# Shaping an antibody interface against a PqqD family protein

Our target was the HPr-rel-A system PqqD family protein from Candidatus Accumulibacter. Its site was a largely helical surface, mixing hydrophobic and acidic side chains, with neighbouring strands and loops.

Target sequence: MTRLLYRQLGDGAVVFDTANWHTHILTPAAAVIFEVFAEAGNGDAIAESRALELLREELDVDPGSPEMQQVLRSLQEMGMLAG

Starting antibody Fv: VH: QVQLQQSGPRLVRPSQTLSLTCAISGDSVSSTSAAWSWIRQSPSRGLEWLGRTLYKDSWKNDYAVSVKSRITVNPDTSRNQFTLQLNSVTPEDTALYYCARQVTRKKYRLTEFDYWGQGTLVTVSS VL: QSALTQPASVSGSPGQSITISCTGTSSLLLLINAVSWYQQHPDKAPKVLLYEATKRASGVSSRFSGSKSGNTASLTISGLQAEDQADYHCSSFHGPHTWVFGGGTKLTVL

Modelled complex:
Amino acid sequence: MTRLLYRQLGDGAVVFDTANWHTHILTPAAAVIFEVFAEAGNGDAIAESRALELLREELDVDPGSPEMQQVLRSLQEMGMLAG
Amino acid sequence: QVQLQQSGPRLVRPSQTLSLTCAISGDSVSSTSAAWSWIRQSPSRGLEWLGRTLYKDSWKNDYAVSVKSRITVNPDTSRNQFTLQLNSVTPEDTALYYCARQVTRKKYRLTEFDYWGQGTLVTVSS
Amino acid sequence: QSALTQPASVSGSPGQSITISCTGTSSLLLLINAVSWYQQHPDKAPKVLLYEATKRASGVSSRFSGSKSGNTASLTISGLQAEDQADYHCSSFHGPHTWVFGGGTKLTVL
């Protein structure tokens, strides 16, 4: 029983959150980040510190940019990040 | 040293299937550190990535949205090669077609295309 | 209309430095550190110069260097030579399973 239902759509993705009945549309970059975090967590939320490490070391992405902060907020709302 | 050698017909009629083959030496089509891509080049569109095949636990394919309904890329492990099939071609598919090895260093990073075939100019015309 | 924008042409004289830009949409360029650059001489296949935005491929001269700032990756060729006259292409992934090339830049050495 998977909380998030993920499907590629064009170059991005759509995610349905079965816990909240929300649909999220992911840009191509957000979809890449979603897949990286989902694999690292292996079905569980990942710690925020691990998420920042993955962004910096694996993807070389600036977590401080406004666009990245919006992506991180969306992933947190989906339950992919733990405190 | 990795080398990619292309073969296939250079003239294809509209509505037919374009088929090209890329033979690999110096590496294996089943290598888990590489994917095998087709890329085409035209004056109007420049370089255009079309699709790839790769082995990761099983054979996987990734295709560009623009051609996803018409494209198939298949490995052939016994001949150490991979193929492109593009169905229902039109004159817009006229291009110089390349095969390329796509290095896979990390799962979600863009990779580079480090070895390319010699190119095959395919003309789609009556 | 590629998701990666390059100038159509640039020119320089022997010995000079030139820079070719590659600019994408804001969503694509969050991942631009994975940009790769290719040199293509007439009637030849492209040849990889740089990967991961700044790393040189094996055998590539140190005259070729790369950088990234904001939504733009750059290829710089220092000590320009006649054989550098070619087309130059950038590439990046567009989404988790798709890749895109810039429109290409023709470098003329005058």
């Amino acid at each position: 029983m998977t909380r998030l239902l993920y499907r590629q759509l064009g170059d991005g993705a759509v995610v349905f959150d079965t816990a909240n009945w929300h649909t999220h549309i992911l840009t191509p970059a957000a979809a890449v980040i979603f897949e990286v975090f989902a694999e690292a967590g292996n079905g569980d939320a990942i710690a925020e510190s691990r998420a920042l490490e993955l962004l910096r070391e694996e993807l070389d992405v600036d977590p401080g940019s406004p666009e990245m902060q919006q992506v991180l907020r969306s992933l947190q709302e989906m339950g992919m990040l733990a405190g | 040293q990795v080398q990619l050698q292309q073969s296939g017909p250079r003239l294809v009629r509209p509505s037919q299937t374009l088929s090209l083959t890329c033979a690999i030496s110096g590496d294996s089509v089943s290598s888990t550190s590489a994917a095998w891509s087709w890329i085409r080049q035209s004056p109007s569109r420049g370089l255009e990535w079309l699709g790839r095949t790769l082995y990761k636990d099983s054979w996987k394919n990734d295709y560009a949205v623009s051609v996803k309904s018409r494209i198939t890329v298949n490995p052939d492990t016994s001949r150490n090669q991979f193929t492109l099939q593009l169905n229902s071609v039109t004159p817009e598919d006229t291009a110089l077609y390349y095969c390329a090895r796509q290095v896979t260093r990390k799962k979600y990073r863009l990779t580079e295309f480090d070895y390319w075939g010699q190119g095959t100019l395919v003309t789609v015309s009556s | 209309q590629s998701a990666l924008t390059q100038p159509a042409s640039v020119s320089g004289s022997p010995g000079q430095s030139i820079t070719i830009s590659c600019t994408g949409t804001s969503s694509l360029l969050l991942l631009i550190n994975a940009v790769s650059w290719y040199q293509q001489h007439p009637d030849k296949a492209p040849k990889v110069l740089l990967y991961e935005a700044t790393k040189r491929a094996s055998g590539v001269s140190s005259r070729f260097s790369g950088s990234k700032s904001g939504n733009t990756a750059s290829l710089t060729i220092s000590g320009l030579q006649a054989e550098d006259q070619a087309d130059y292409h950038c590439s990046s992934f567009h989404g988790p399973h798709t890749w895109v090339f810039g429109g290409g830049t023709k470098l003329t050495v005058l």

Every structure and outcome here was computed, and none was measured. Binder residues carry H: or L: for the heavy or light chain, numbered sequentially along each; target residues have no prefix.

Initially, CDR-L1 lay against A29, V32, D60 and M68, CDR-L3 spanned Q8, D11, V32 and E35, and CDR-H3 met V36 and E39. A script chose the changes. Each step was compared with the parent, the best design so far, and was carried forward only if it ranked higher.

## Step 1: L to N at position L:28

We begin in CDR-L1, where L:L28 had no stable target contact. The variant ranked higher and became the parent. Asparagine only grazed T27 and A29; perhaps a polar group suited this edge better.

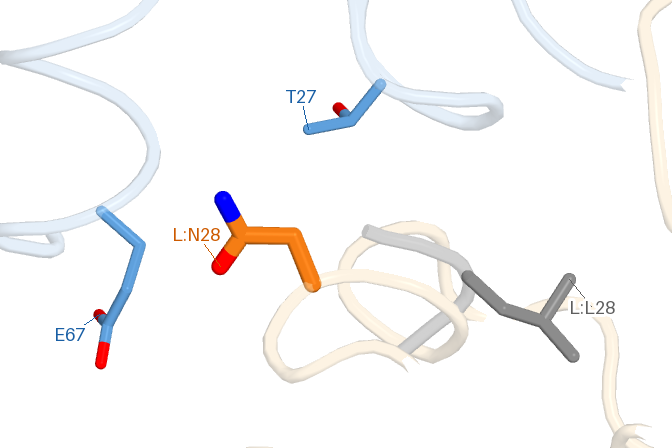
L to N at position L:28, with the old side chain overlaid in gray, the new in orange, and target T27 and E67 in blue. Only one of the repeated predictions is pictured each time, with dashes for its possible hydrogen bonds; the text follows the consensus of the predictions, so the two can differ.

## Step 2: L to A at position L:29, L to T at L:31, G to E at L:95

The two leucines rested on P28 and A29 respectively, while L:G95 in CDR-L3 skimmed D11, P28 and V32. Computed binding went down sharply. No reliable pose emerged, so lost packing and repulsion from D11 remained guesses.

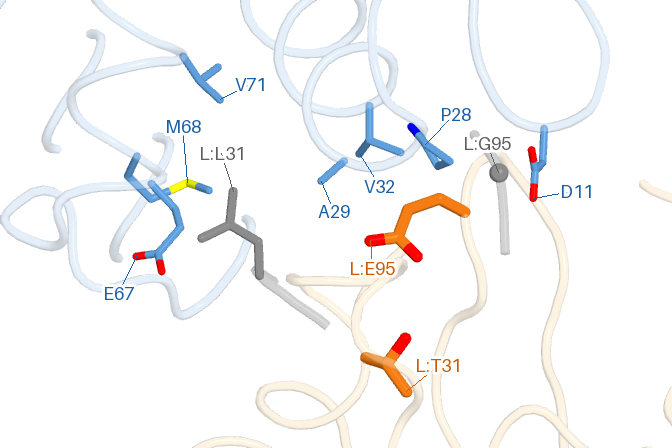
G to E at position L:95 and L to T at L:31, with D11, P28 and A29.

## Step 3: K to Y at positions H:106 and H:107, L to W at L:31

In CDR-H3, H:K106 brushed E58 and H:K107 packed against it; L:L31 touched A29. The modelled interface deteriorated. H:Y107 spread across V36, E39, L54 and E58, but L:W31 held no lasting contact, a loss that may have outweighed that gain.

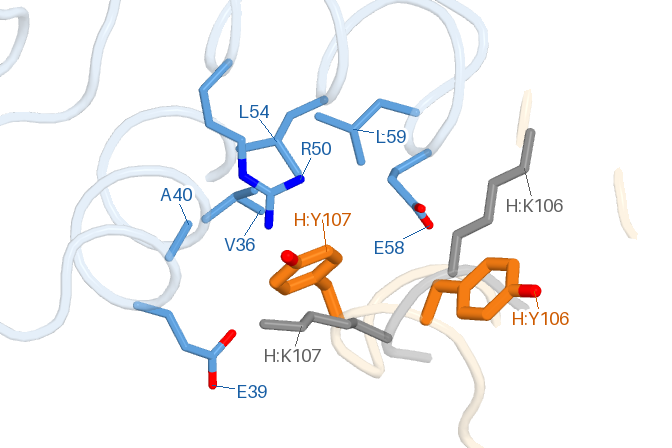
K to Y at positions H:106 and H:107, with V36, E39, L54 and E58.

## Step 4: R to L at position H:109

This CDR-H3 arginine formed salt bridges with E35 and E39 and leaned on V36. The ranking hardly moved, and the parent stayed. Leucine met V32 instead, so hydrophobic packing may have offset the lost charge pairs.

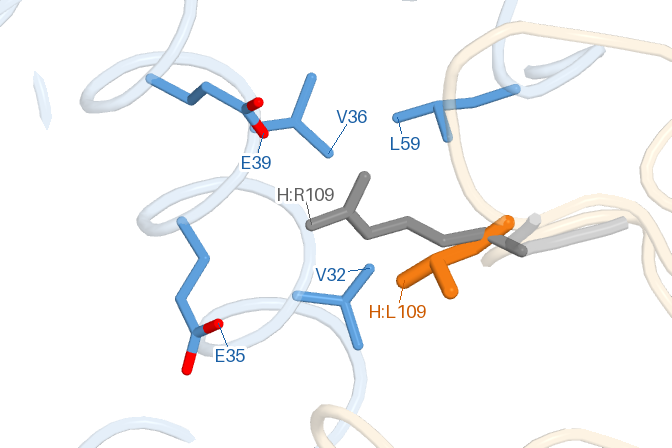
R to L at position H:109, with V32, E35 and E39.

## Step 5: R to L at position H:109, L to D at L:29, F to I at L:93

H:R109 still paired with E35 and E39, L:L29 touched P28, and L:F93 in CDR-L3 covered V32. Computed binding went up, and all three changes were kept. L:I93 retained V32, L:H94 gained P28, H:L109 grazed E58 and L59, and L:D29 had no steady partner. Since the heavy-chain change alone was neutral, the light-chain pair probably mattered.

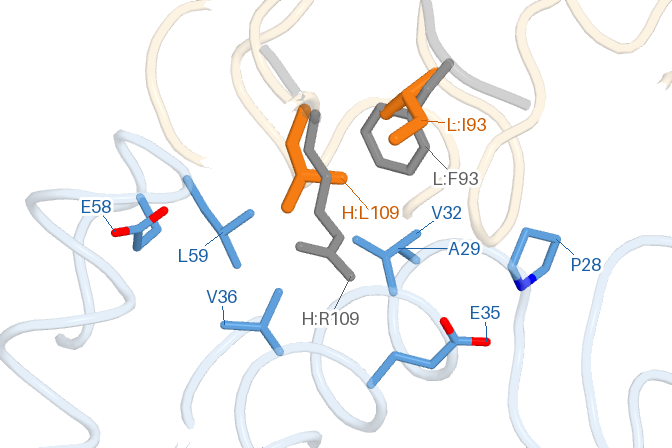
R to L at position H:109 and F to I at L:93, with V32, E35 and L59.

## Step 6: Y to I at position H:108, T to K at L:98

In this parent, neither H:Y108 in CDR-H3 nor L:T98 in CDR-L3 consistently touched the target. The modelled interface improved, giving a new parent. L:K98 hydrogen-bonded to Q8, and L:P96 also met Q8, while H:I108 stayed unengaged. Lysine's reach plausibly helped, although neither change was tested alone.

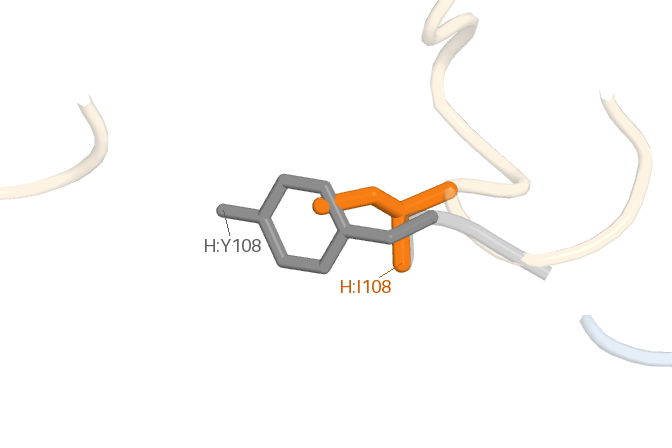
Y to I at position H:108, with no target residue near enough to draw.

## Step 7: H to A at position L:94, K to T at L:98

Within CDR-L3, L:H94 hydrogen-bonded to D11 and lay against D11 and P28, while L:K98 bonded to Q8. This pair ranked far lower. Alanine scarcely reached the histidine's partners, and threonine bonded to D11 instead of Q8. That bond apparently could not replace those lost.

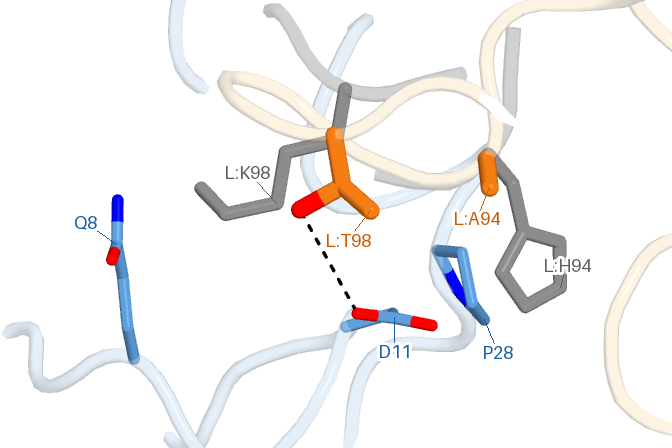
H to A at position L:94 and K to T at L:98, with Q8, D11 and P28.

## Step 8: L to F at position L:31, H to A at L:94, K to T at L:98

L:L31 sat against A29 and M68, L:H94 held D11 and P28, and L:K98 held Q8. Computed binding dropped steeply. Phenylalanine found P28, A29 and V32, but neighbouring L:I32 lost V32 and L59. The ring evidently did not compensate for the weakened CDR-L3 contacts.

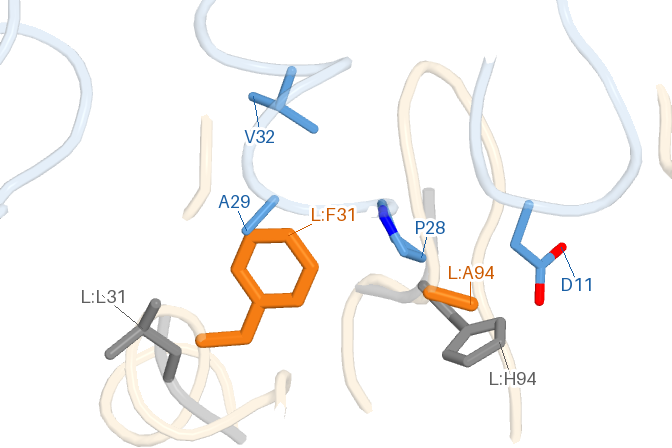
L to F at position L:31 and H to A at L:94, overlaid near D11, P28, A29 and V32.

## Step 9: G to L at position L:95

This CDR-L3 glycine lay just within reach of D11, P28 and V32. The modelled interface deteriorated greatly. Leucine pressed against Q8, G12 and P28, the pose shifted, and H:L110 lost L59. There was probably no room for the side chain without moving the antibody.

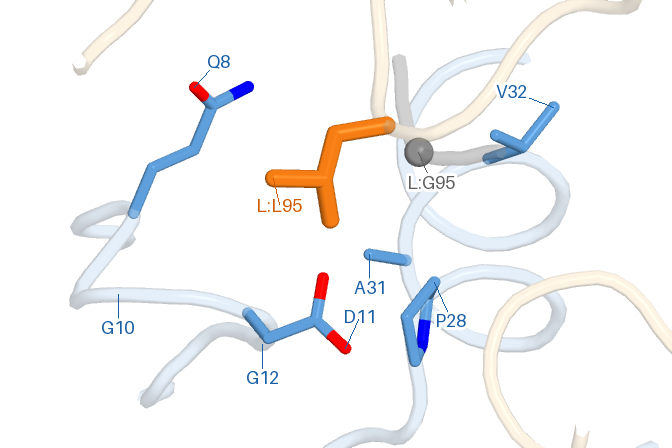
G to L at position L:95, with Q8, G12 and P28.

## Step 10: K to L at position H:107, N to F at L:28, N to G at L:33

H:K107 lay along E57 and E58. In CDR-L1, L:N28 hydrogen-bonded to T27, and L:N33 to D60 and the L59 backbone. The combination ranked lower. Leucine kept E58, phenylalanine rested on T27, and glycine preserved the backbone bond. Losing both asparagines' side-chain bonds was a plausible cost.

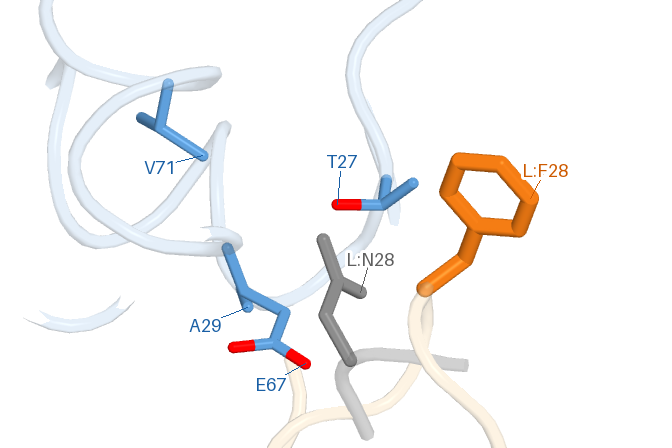
N to F at position L:28, with T27, A29 and E67.

## Step 11: L to F at position L:31, I to F at L:32

These CDR-L1 neighbours shared A29, with L:L31 also touching M68 and L:I32 touching V32 and L59. Computed binding went down. Both rings reached further, to I33 and V61, yet L:N33 lost its backbone bond to L59. Extra bulk seemingly disturbed the surrounding fit.

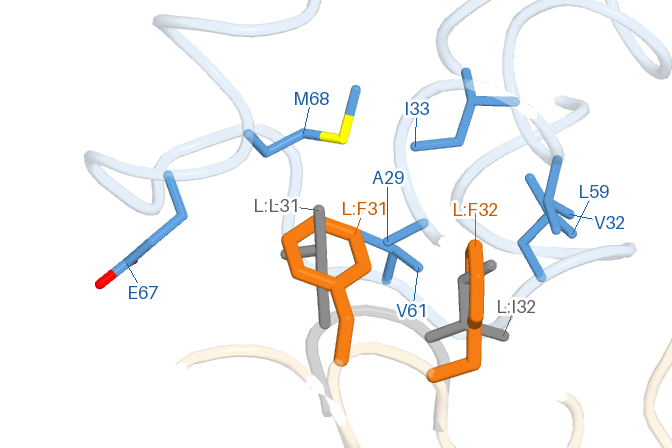
L to F at position L:31 and I to F at L:32, with A29, I33, L59 and V61.

## Step 12: L to I at position H:109, G to A at L:95

Both residues made only glancing contacts: H:L109 with V32, V36 and L59, and L:G95 with D11, P28 and V32. The result ranked far below the parent. Isoleucine settled on V32 and alanine on D11, while L:H94 lost P28 and L:P96 lost Q8. Even a methyl group may have crowded CDR-L3, though its effect was not isolated.

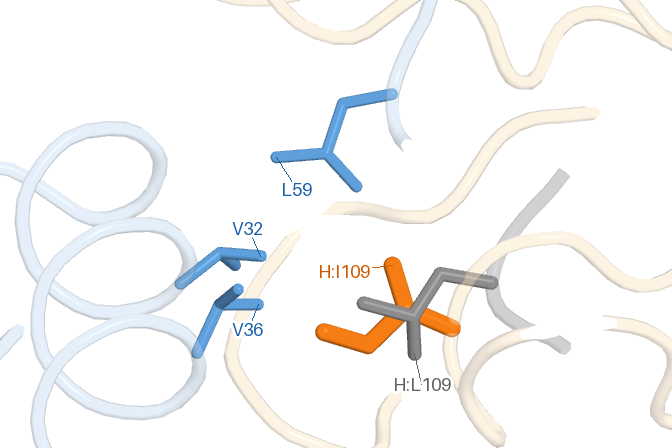
L to I at position H:109, with V32, V36 and L59.

## Step 13: N to S at position L:28, L to F at L:31, K to R at L:98

Here L:N28 bonded to T27, L:L31 contacted A29 and M68, and L:K98 bonded to Q8. The modelled interface deteriorated. In a shifted pose, serine let go of T27, arginine bonded to the D11 backbone, and phenylalanine reached V32, I33 and V61. L:I32 lost V32 and L59, suggesting competition from the ring.

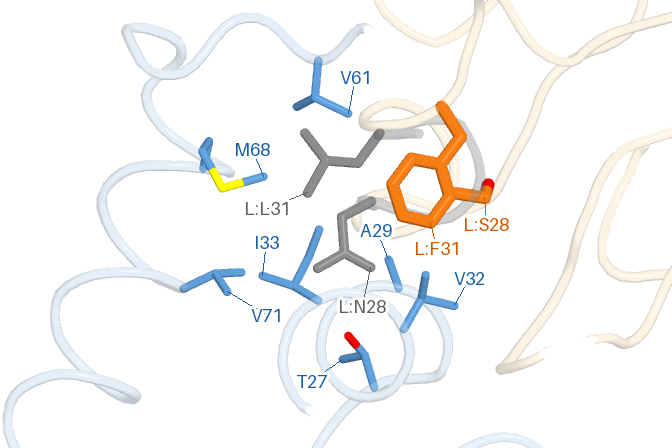
L to F at position L:31 and N to S at L:28, with T27, A29 and V32.

## Step 14: H to N at position L:94, G to V at L:95

Back in CDR-L3, the histidine engaged D11 and P28, which the glycine merely brushed. Computed binding fell a long way. The pose was too uncertain to interpret, although branched valine might have crowded the loop.

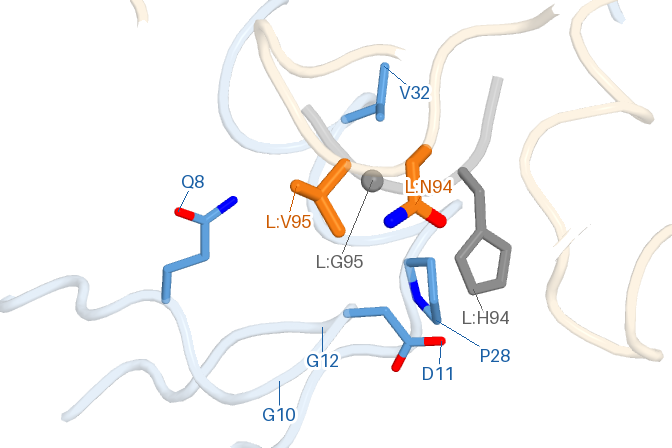
G to V at position L:95 and H to N at L:94, with D11, P28 and V32.

## Step 15: N to R at position L:33

This CDR-L1 asparagine hydrogen-bonded to D60 and, backbone to backbone, to L59. Arginine ranked much lower. It lay against D60 and V61 but made neither bond, and L:I32 lost L59. Hydrogen-bond geometry apparently mattered more than offering D60 an opposite charge.

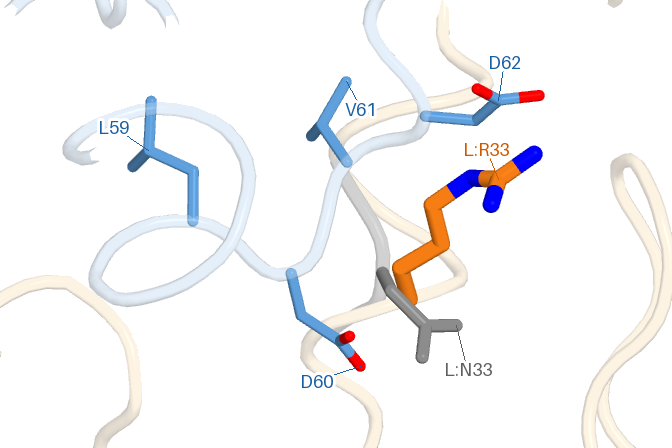
N to R at position L:33, with L59, D60 and V61.

## Step 16: K to I at position H:107, L to D at H:110, K to T at L:98

In CDR-H3, H:K107 touched E57 and E58, and H:L110 covered L59; L:K98 bonded to Q8. The modelled interface deteriorated severely. Isoleucine retained E58, but neither aspartate nor threonine found a stable partner. Giving up both hydrophobic packing and the Q8 bond probably contributed.

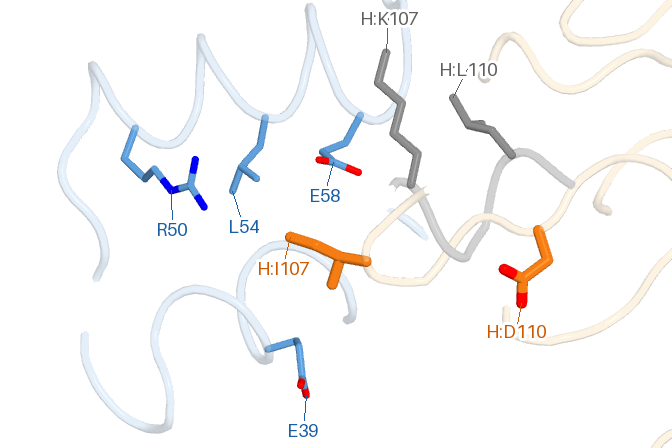
K to I at position H:107 and L to D at H:110, overlaid near E39, L54 and E58.

## Step 17: N to S at position L:28, G to N at L:95

L:N28 bonded to T27, while L:G95 lightly met D11, P28 and V32. There was a large drop in computed binding. Serine only skimmed T27 and A29. L:N95 bonded to the D11 backbone, and L:K98 traded Q8 for a salt bridge with D11. With L:I93 also losing V32, the new bonds seemed to come at the expense of the loop's fit.

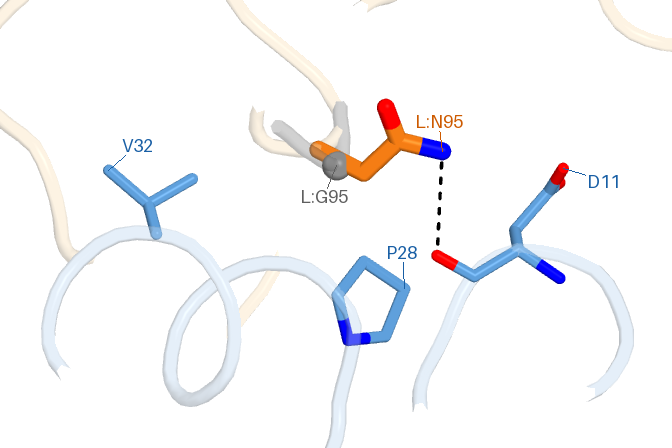
G to N at position L:95, with D11, P28 and V32.

## Step 18: L to I at position H:109, S to R at L:27, I to T at L:32

H:L109 grazed V32, V36 and L59. In CDR-L1, L:S27 had no regular partner, and L:I32 nestled among A29, V32 and L59. The variant ranked far lower. H:I109 met L59 and arginine stayed unengaged, while threonine touched only V61. A smaller, polar residue likely served that hydrophobic patch poorly.

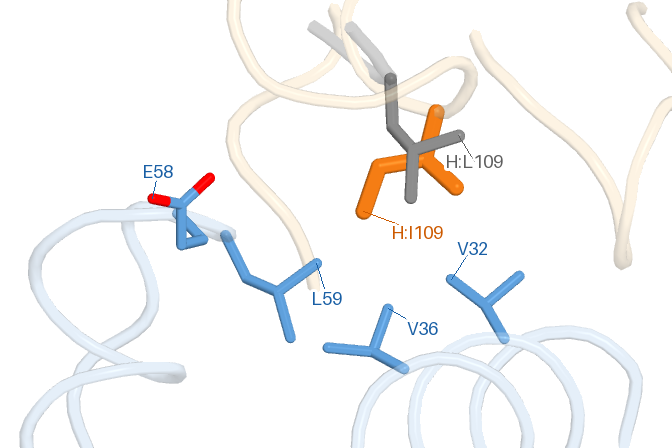
L to I at position H:109, with V32, V36, E58 and L59.

## The final design and what the predictions favored

The best design came from step 6 and ranked far above the start. It carried L:N28, L:D29, L:I93, L:K98, H:I108 and H:L109. Its interface was confidently predicted, though real binding remained untested.

Final sequences: VH: QVQLQQSGPRLVRPSQTLSLTCAISGDSVSSTSAAWSWIRQSPSRGLEWLGRTLYKDSWKNDYAVSVKSRITVNPDTSRNQFTLQLNSVTPEDTALYYCARQVTRKKILLTEFDYWGQGTLVTVSS VL: QSALTQPASVSGSPGQSITISCTGTSSNDLLINAVSWYQQHPDKAPKVLLYEATKRASGVSSRFSGSKSGNTASLTISGLQAEDQADYHCSSIHGPHKWVFGGGTKLTVL

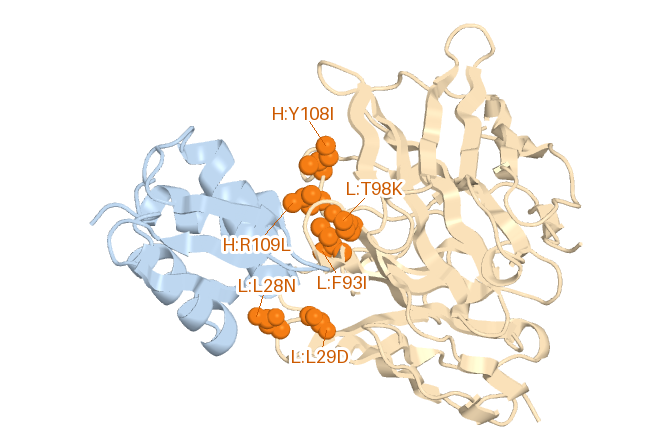
The final complex, with the target pale blue, the binder pale orange, and side chains differing from the start as orange spheres.

So what did this target want? The predictions favored aliphatic side chains over its hydrophobic patch: L:L31 on A29 and M68, L:I32 on A29, V32 and L59, L:I93 and L:P96 on V32, and H:L110 on L59. Around these, they favored well-placed hydrogen bonds, from L:N28 to T27, L:N33 to D60 and the L59 backbone, L:H94 to D11, and L:K98 to Q8. Many of these preferences were inferred from combined changes.

The clearest things to avoid were arginine at L:33 and replacing glycine at L:95, where every variant with a side chain ranked far lower. Variants with aromatic or polar residues at L:31 or L:32 also fell behind. In these models, extra contacts seldom paid when they displaced those of their neighbours.